# A minibinder on a bacterial DUF4340 domain

The starting design, a 63-residue minibinder, lay against a bacterial DUF4340 domain-containing protein mainly through its first helix and the strand that followed.

Target sequence: MDPVKVVVHYLNGKILKGFTQDFSPNKDRFHLYSAAKPSEDSIEVILNELKALFFVHDFVGNRMYKERKKYMEGEKPQGRKIEVTFADGEMMVGSTLGYDPKRLGFFIFPTDPKGNNMRVFAVNSAVKKTRYL

Starting binder: NEFFLNFEDLEDFSFFLFQHFRIPRPFFEGGRIYFIDENGRVVSRRELRRLYREFLRYRRRLQ

The predicted pose of the binder on its target:
Amino acid sequence: MDPVKVVVHYLNGKILKGFTQDFSPNKDRFHLYSAAKPSEDSIEVILNELKALFFVHDFVGNRMYKERKKYMEGEKPQGRKIEVTFADGEMMVGSTLGYDPKRLGFFIFPTDPKGNNMRVFAVNSAVKKTRYL
Amino acid sequence: NEFFLNFEDLEDFSFFLFQHFRIPRPFFEGGRIYFIDENGRVVSRRELRRLYREFLRYRRRLQ
């Protein structure tokens, strides 16, 4: 099972970076490892303490690349467009496969497919407002 | 529905593809969902059906 790179944003503003093999959108917790190969040294991460998880290509990203946050005029990413406002006031726009407030969270797929974030798991307890566009 | 997916299954399947097959995300066009593999090629419907069956086997093993 291949570990995935994540950047974990806590509600209190704490940010952790690492690898996980056991995240599931249906589980209330997962383990975060500092290395690509799992070890006994892990941090237990509890989803209800989080704002969001960012699934990334690289932990540093491309500093020369400015990620586009809006759809361009004429662009046709014709999925379910959603605007999410977090309790801290941050706003995020992307496409989604669906939103169910009874689940722990939902995935947002960034507007710019060339950006460093492949997907974001928005934790429902940290979401203030959603709006389909 | 070609994948016999409800809303929840589709999210879980897309994450399974990401984690196990390096298919990072869905893309949307014309009201349809498609996937692109790590080589930049569109994943065929036949391959998606095969992967969906693998997803169902994987999910059963976790129970």

On the helix, binder F15 rested against target F23, P25, F55, F107 and R119, and binder F18 against target V4, F55, M118 and R119. Polar contacts flanked these rings, including a salt bridge from binder D12 to target R103. On the strand, binder P26 covered target L97 and F109, while binder F28 reached target Q78, G79 and L97.

All structures and binding outcomes here were computer predictions, with nothing measured at the bench. Each step was compared with the parent sequence, the best design up to that point.

## The helix and the patch around target V4

In our computational screen, step 1, F18N/Q19E, was predicted to weaken binding sharply. The variant had no reliable placement on the target. Binder F18 had covered a largely hydrophobic patch, and Q19 had hydrogen-bonded to the backbone of target Q21. A small amide and an acid probably suited that surface poorly, though their effects could not be separated.

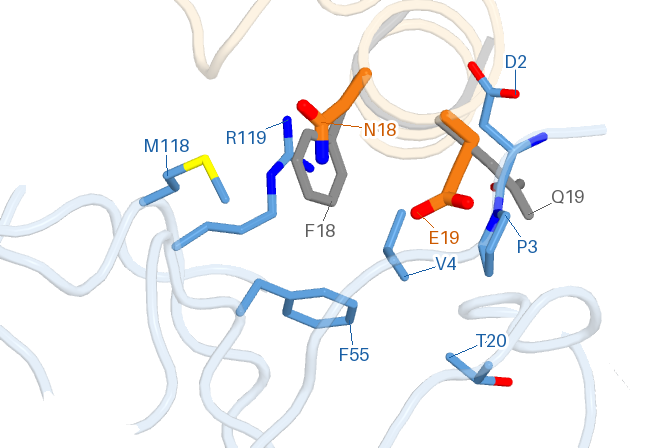
F18N/Q19E laid onto the earlier pose near target V4, F55, M118 and R119, with old side chains gray, new ones orange and target residues blue. Dashes in these pictures mark polar contacts in a single prediction; the text follows the consensus of the predictions, so the two can differ.

The prediction for step 2, E8I/F18V, was that binding fell steeply, again without a dependable pose. Binder E8 had lain against target R103. Valine kept position 18 hydrophobic but was much shorter than phenylalanine, so reach may have mattered there as well as greasiness.

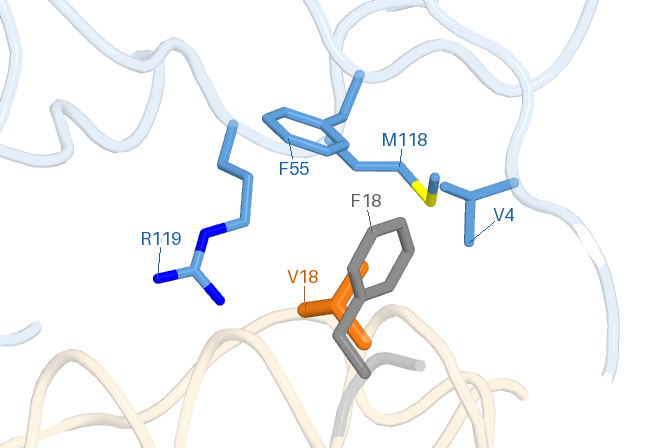
F18V beside target V4, F55, M118 and R119.

## The helix face and the strand over target L97

Step 3, D12L/S14L/F28V in the binder, weakened predicted binding. L12 touched target P25 and N26 but gave up the hydrogen bond to N26 and the salt bridge to R103. L14 traded hydrogen bonds with target R119 for contact with L97, and V28 retained only target G79. Small gains elsewhere apparently did not repay the lost polar pairing and ring coverage.

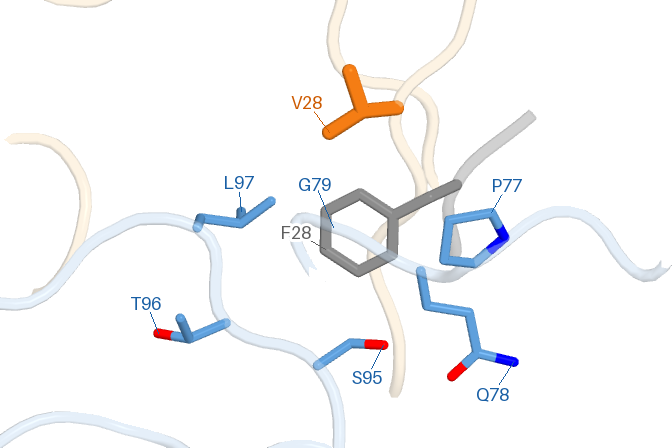
F28V near target Q78, G79 and L97.

Step 4, E11Y/F15Y/R22K, was predicted to weaken binding, and its placement was uncertain. Binder E11 had hydrogen-bonded to the backbone of target F107, and R22 had paired with target D2. Tyrosine added bulk at 11 and a hydroxyl among the target rings around 15, either of which could have been awkward.

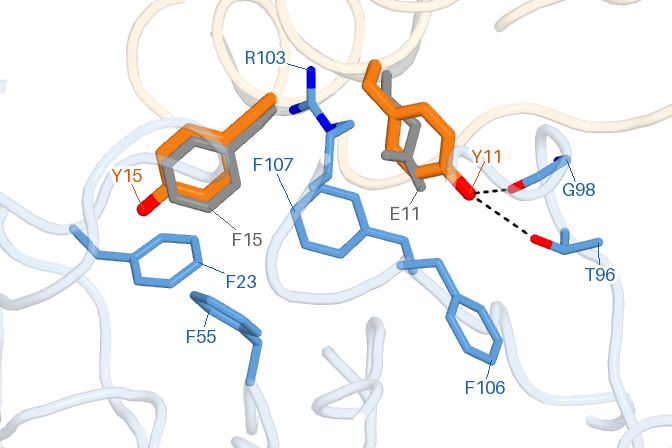
E11Y/F15Y among target F23, F55, R103, F106 and F107.

For step 5, F7A/F28V/Y58V, computed binding was down. All three aromatic side chains shrank. Binder position 7 let go of target L97, G98 and D100, position 58 left target M1, and V28 only grazed the target's P77–G79 loop. The salt bridge from binder R22 to target D2 also disappeared, spreading the losses across the interface.

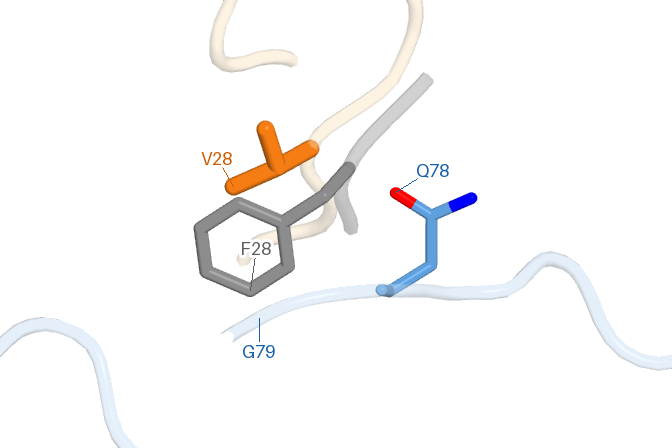
F28V beside target Q78 and G79, with the old binder laid onto the new pose.

## The site around target F55 and its surroundings

Step 6, F7I/F15M in the binder, left modelled binding about as it was. I7 kept only target G98, while M15 held target F23, F55, F107 and R119 and missed P25. Binder Q19 lost its hydrogen bond to the target backbone. Flexible, nonpolar methionine seemed an adequate stand-in for the ring, but the parent sequence was kept.

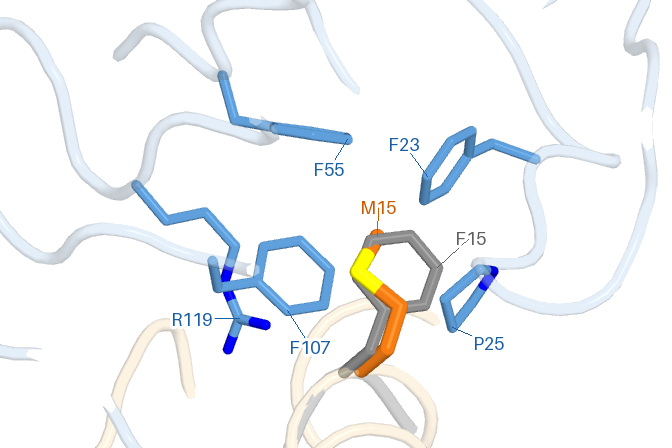
F15M among target F23, P25, F55, F107 and R119.

The screen predicted that step 7, F15M/F28D/I33L, would weaken binding severely, and it produced no trustworthy pose. M15 had just been tolerated, and binder I33 had hardly reached target L97. Suspicion therefore fell on F28D, which put a short, charged group where a ring had covered the target's leucine and neighboring loop.

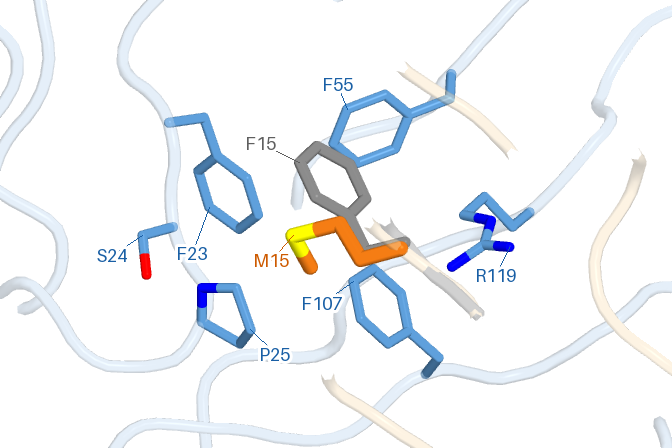
F15M laid onto the earlier pose near target F23, P25, F55 and F107.

At step 8, E2D/Q19R, predicted binding dropped a long way, with no settled placement. Binder E2 had made no lasting contact, so Q19R was the likelier cause. A long, charged arginine may have fitted badly where glutamine had met target M1 and the Q21 backbone.

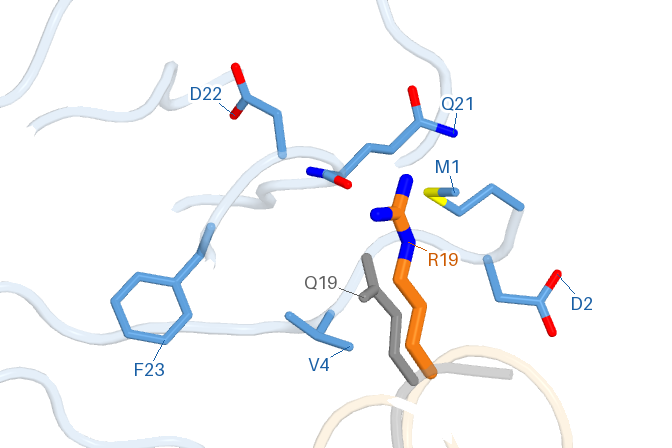
Q19R laid onto the earlier pose near target M1, D2, V4 and Q21.

Step 9, F15L/Q19L/I33L, left expected binding essentially as it was. Binder L15 touched only target P25 and F107, and L33 stayed clear of the target. L19 gave up the backbone hydrogen bond but lay against target M1 and V4. Both helix positions evidently accepted leucine, although a gain at one could have masked a loss at the other.

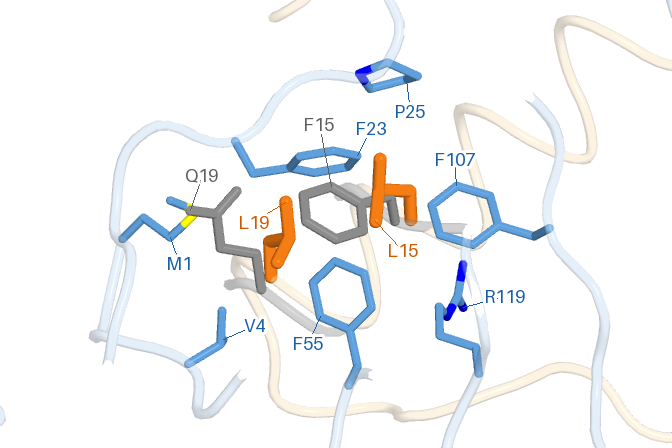
F15L/Q19L near target M1, V4, P25, F55 and F107.

## The edges of the interface

Step 10, F7G/R22A/F28Y, was predicted to weaken binding. Binder Y28 preserved the contacts with target Q78, G79 and L97, whereas G7 lost touch with the target and A22 forfeited the salt bridge to target D2. Those losses offered the simpler explanation, and glycine might also have loosened the helix.

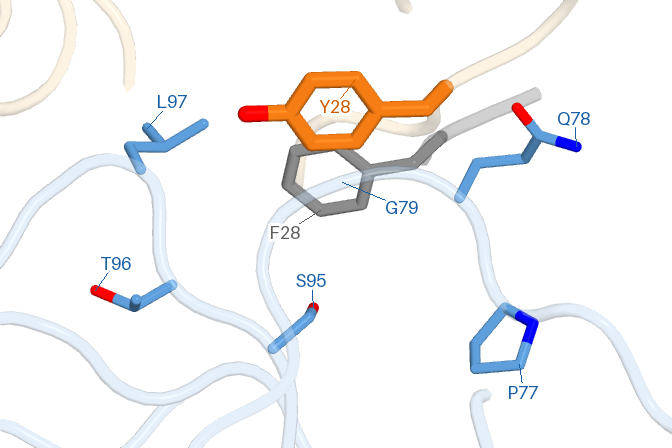
F28Y against target Q78, G79 and L97.

For step 11, E8T/Q19F, computed binding was up. Binder T8 still rested on target R103, as the glutamate had. F19 exchanged target M1 and the backbone hydrogen bond for packing against V4, T20 and Q21, while binder S14 lost its backbone hydrogen bond to target R119. The new ring plausibly extended the hydrophobic surface beside binder F18, though T8 may have contributed. Both substitutions entered the parent sequence.

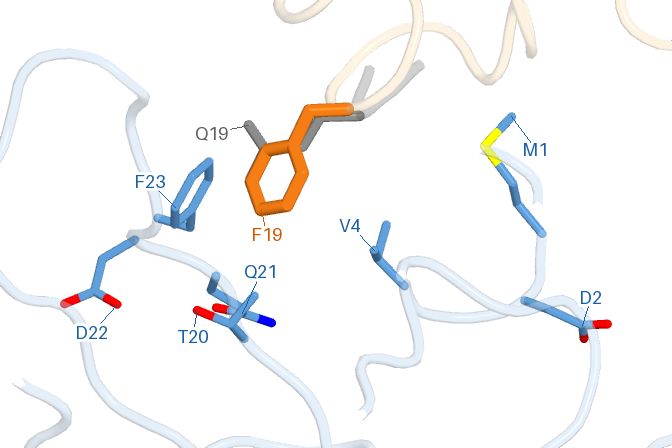
Q19F beside target V4, T20 and Q21.

## The strand and the helix residues beside it

Step 12, P26Y/F28S/I33Y in the binder, greatly weakened predicted binding. Y26 hydrogen-bonded to the backbone of target Q78 and G79 and kept L97, but left F109. Neither S28 nor Y33 held onto the target, and binder F18 slipped off target V4. The new hydrogen bonds apparently could not make up for the lost packing, notably that of F28.

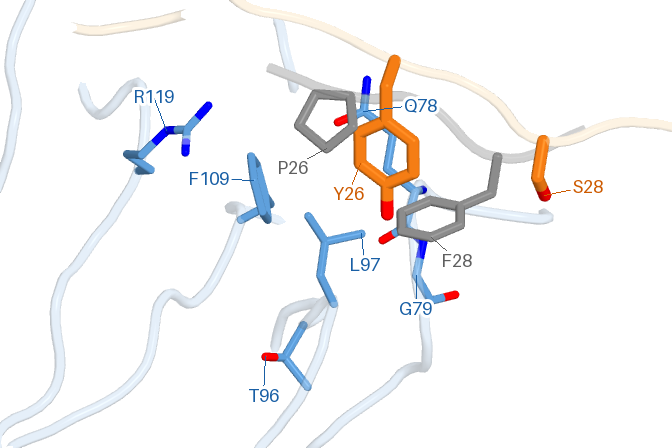
P26Y/F28S near target Q78, G79, L97 and F109.

Step 13, L10F/S14E/E29V, was predicted to leave binding roughly unchanged. Binder E14 replaced a hydrogen bond to target R119 with a salt bridge and touched L97, while F19 picked up target F23 and F55. Against that, binder F10 only brushed target L97, E11 lost target F107, and T8 lost target R103. V29, like the glutamate, made no steady contact. The changes seemed to cancel, and none was retained.

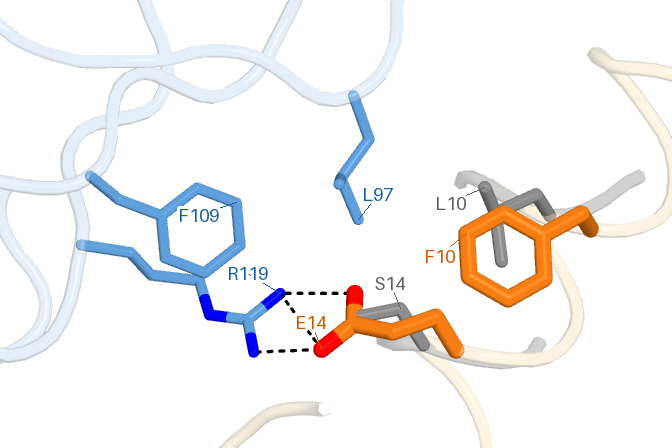
S14E/L10F near target L97, F109 and R119.

At step 14, F18K/F28L, modelled binding was far down, and no convincing pose emerged. Lysine brought a positive charge to the hydrophobic patch beside target R119, a probable mismatch. Leucine simultaneously removed the flat ring that had lain against the target's Q78 and G79, so neither could be blamed alone.

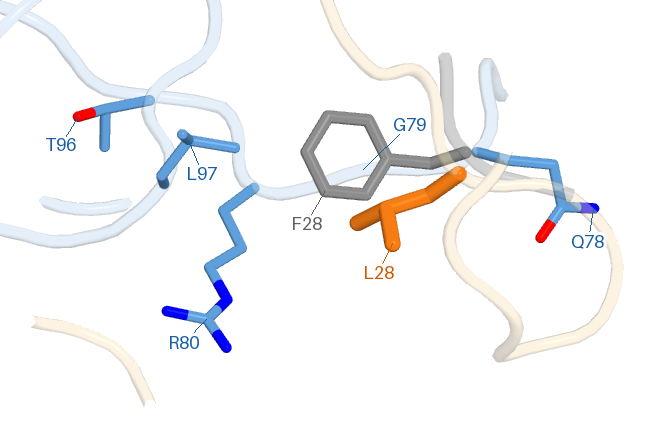
F28L laid onto the earlier pose near target Q78, G79 and L97.

Step 15, R22L/I33P in the binder, weakened predicted binding drastically and left the pose unresolved. In this parent sequence R22 only skimmed target M1 and D2, and I33 had no stable contact, so the contacts did not explain the result. Proline in the binder's second strand may have disturbed its fold.

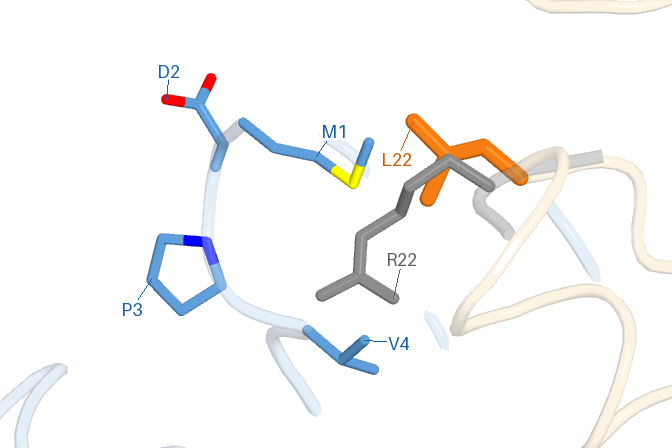
R22L laid onto the earlier pose near target M1, D2, P3 and V4.

## The strand between target M118 and Q78

In the screen, step 16, F7D/P24K/P26Q, was predicted to strengthen binding. Binder K24 kept the backbone hydrogen bond to target R119 and added packing on M118. Q26 retained target L97 and F109 while hydrogen-bonding to the Q78 backbone. Nearby, binder R25 bonded to target Q78, F27 met target K76, and F28 formed a backbone hydrogen bond with target P77.

Replacing the prolines may have let the strand settle more closely along this loop. Binder D7 made only glancing contact with target L97 and G98, so the ring there appeared dispensable in this setting. All three substitutions passed into the parent sequence.

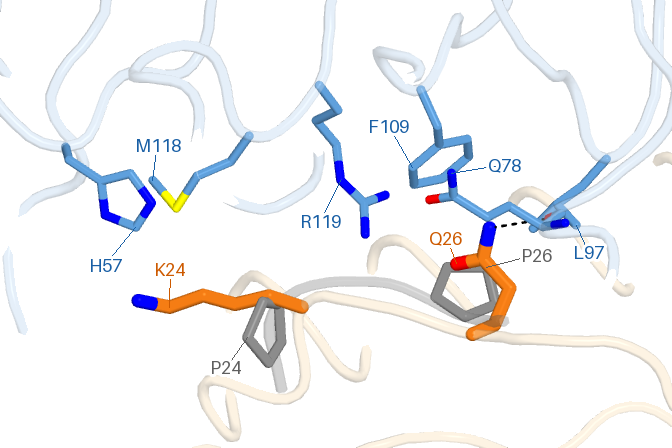
P26Q/P24K near target Q78, L97, F109, M118 and R119.

For step 17, F19Q/K24P/Q26A, predicted binding was sharply down. Binder Q19 returned to target M1 and the Q21 backbone, abandoning V4, and P24 lost target M118. A26 made a backbone hydrogen bond to target Q78 but no longer covered L97 or F109. Binder R25 lost its bonds to target Q78 and P110, and F28 its bond to target P77. The result supported the joint importance of positions 19, 24 and 26 without ranking them.

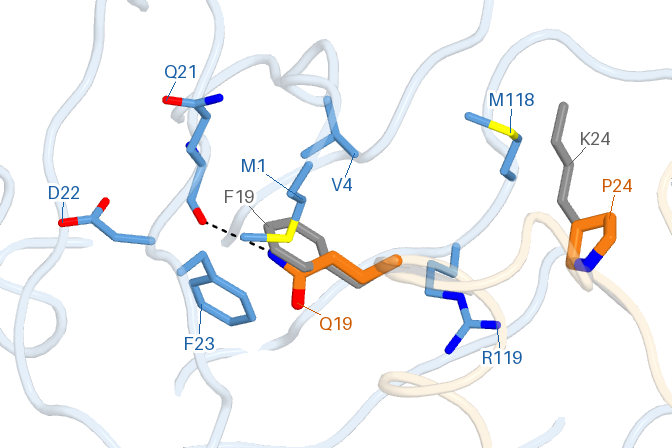
F19Q/K24P near target M1, V4, Q21, M118 and R119.

## What the target wanted from a binder

The best design was that of step 16, carrying F7D/E8T/Q19F/P24K/P26Q. Its interface was modelled with confidence, and its predicted binding was far better than the starting design's.

Final binder: NEFFLNDTDLEDFSFFLFFHFRIKRQFFEGGRIYFIDENGRVVSRRELRRLYREFLRYRRRLQ

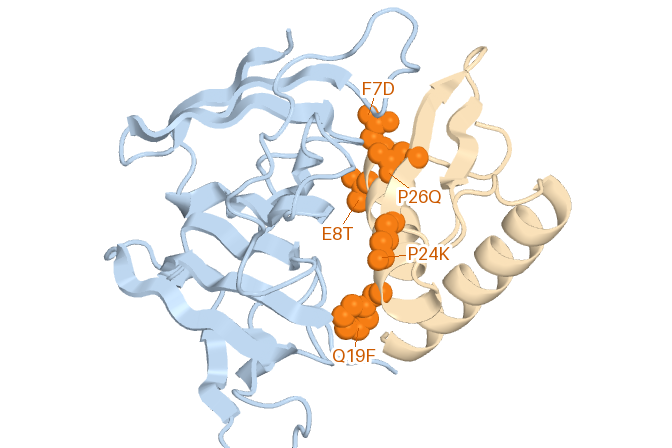
The whole final complex, with the target pale blue, the binder pale orange and side chains that differ from the start as orange spheres.

The predictions favored a hydrophobic helix face over target V4, F55, F107 and M118. Binder position 15 accepted phenylalanine, methionine or leucine, while 18 and 19 did best with phenylalanine. Around them, the favored design kept binder E11 and D12 paired with target R103, a hydrogen-bonding side chain at 14 facing target R119, and R22 near target D2.

On the strand, the predictions favored lysine at binder position 24 against target M118, and glutamine at 26, long enough to cover target L97 and F109 while bonding to the Q78 backbone. Binder R25 and F28 completed the grip on that side of the target.

The changes to avoid were those that recurred in designs predicted to bind worse: replacing binder F18, putting a charge at 19, or removing the ring at 28. Since substitutions always came in groups, these preferences remained inferences about each position.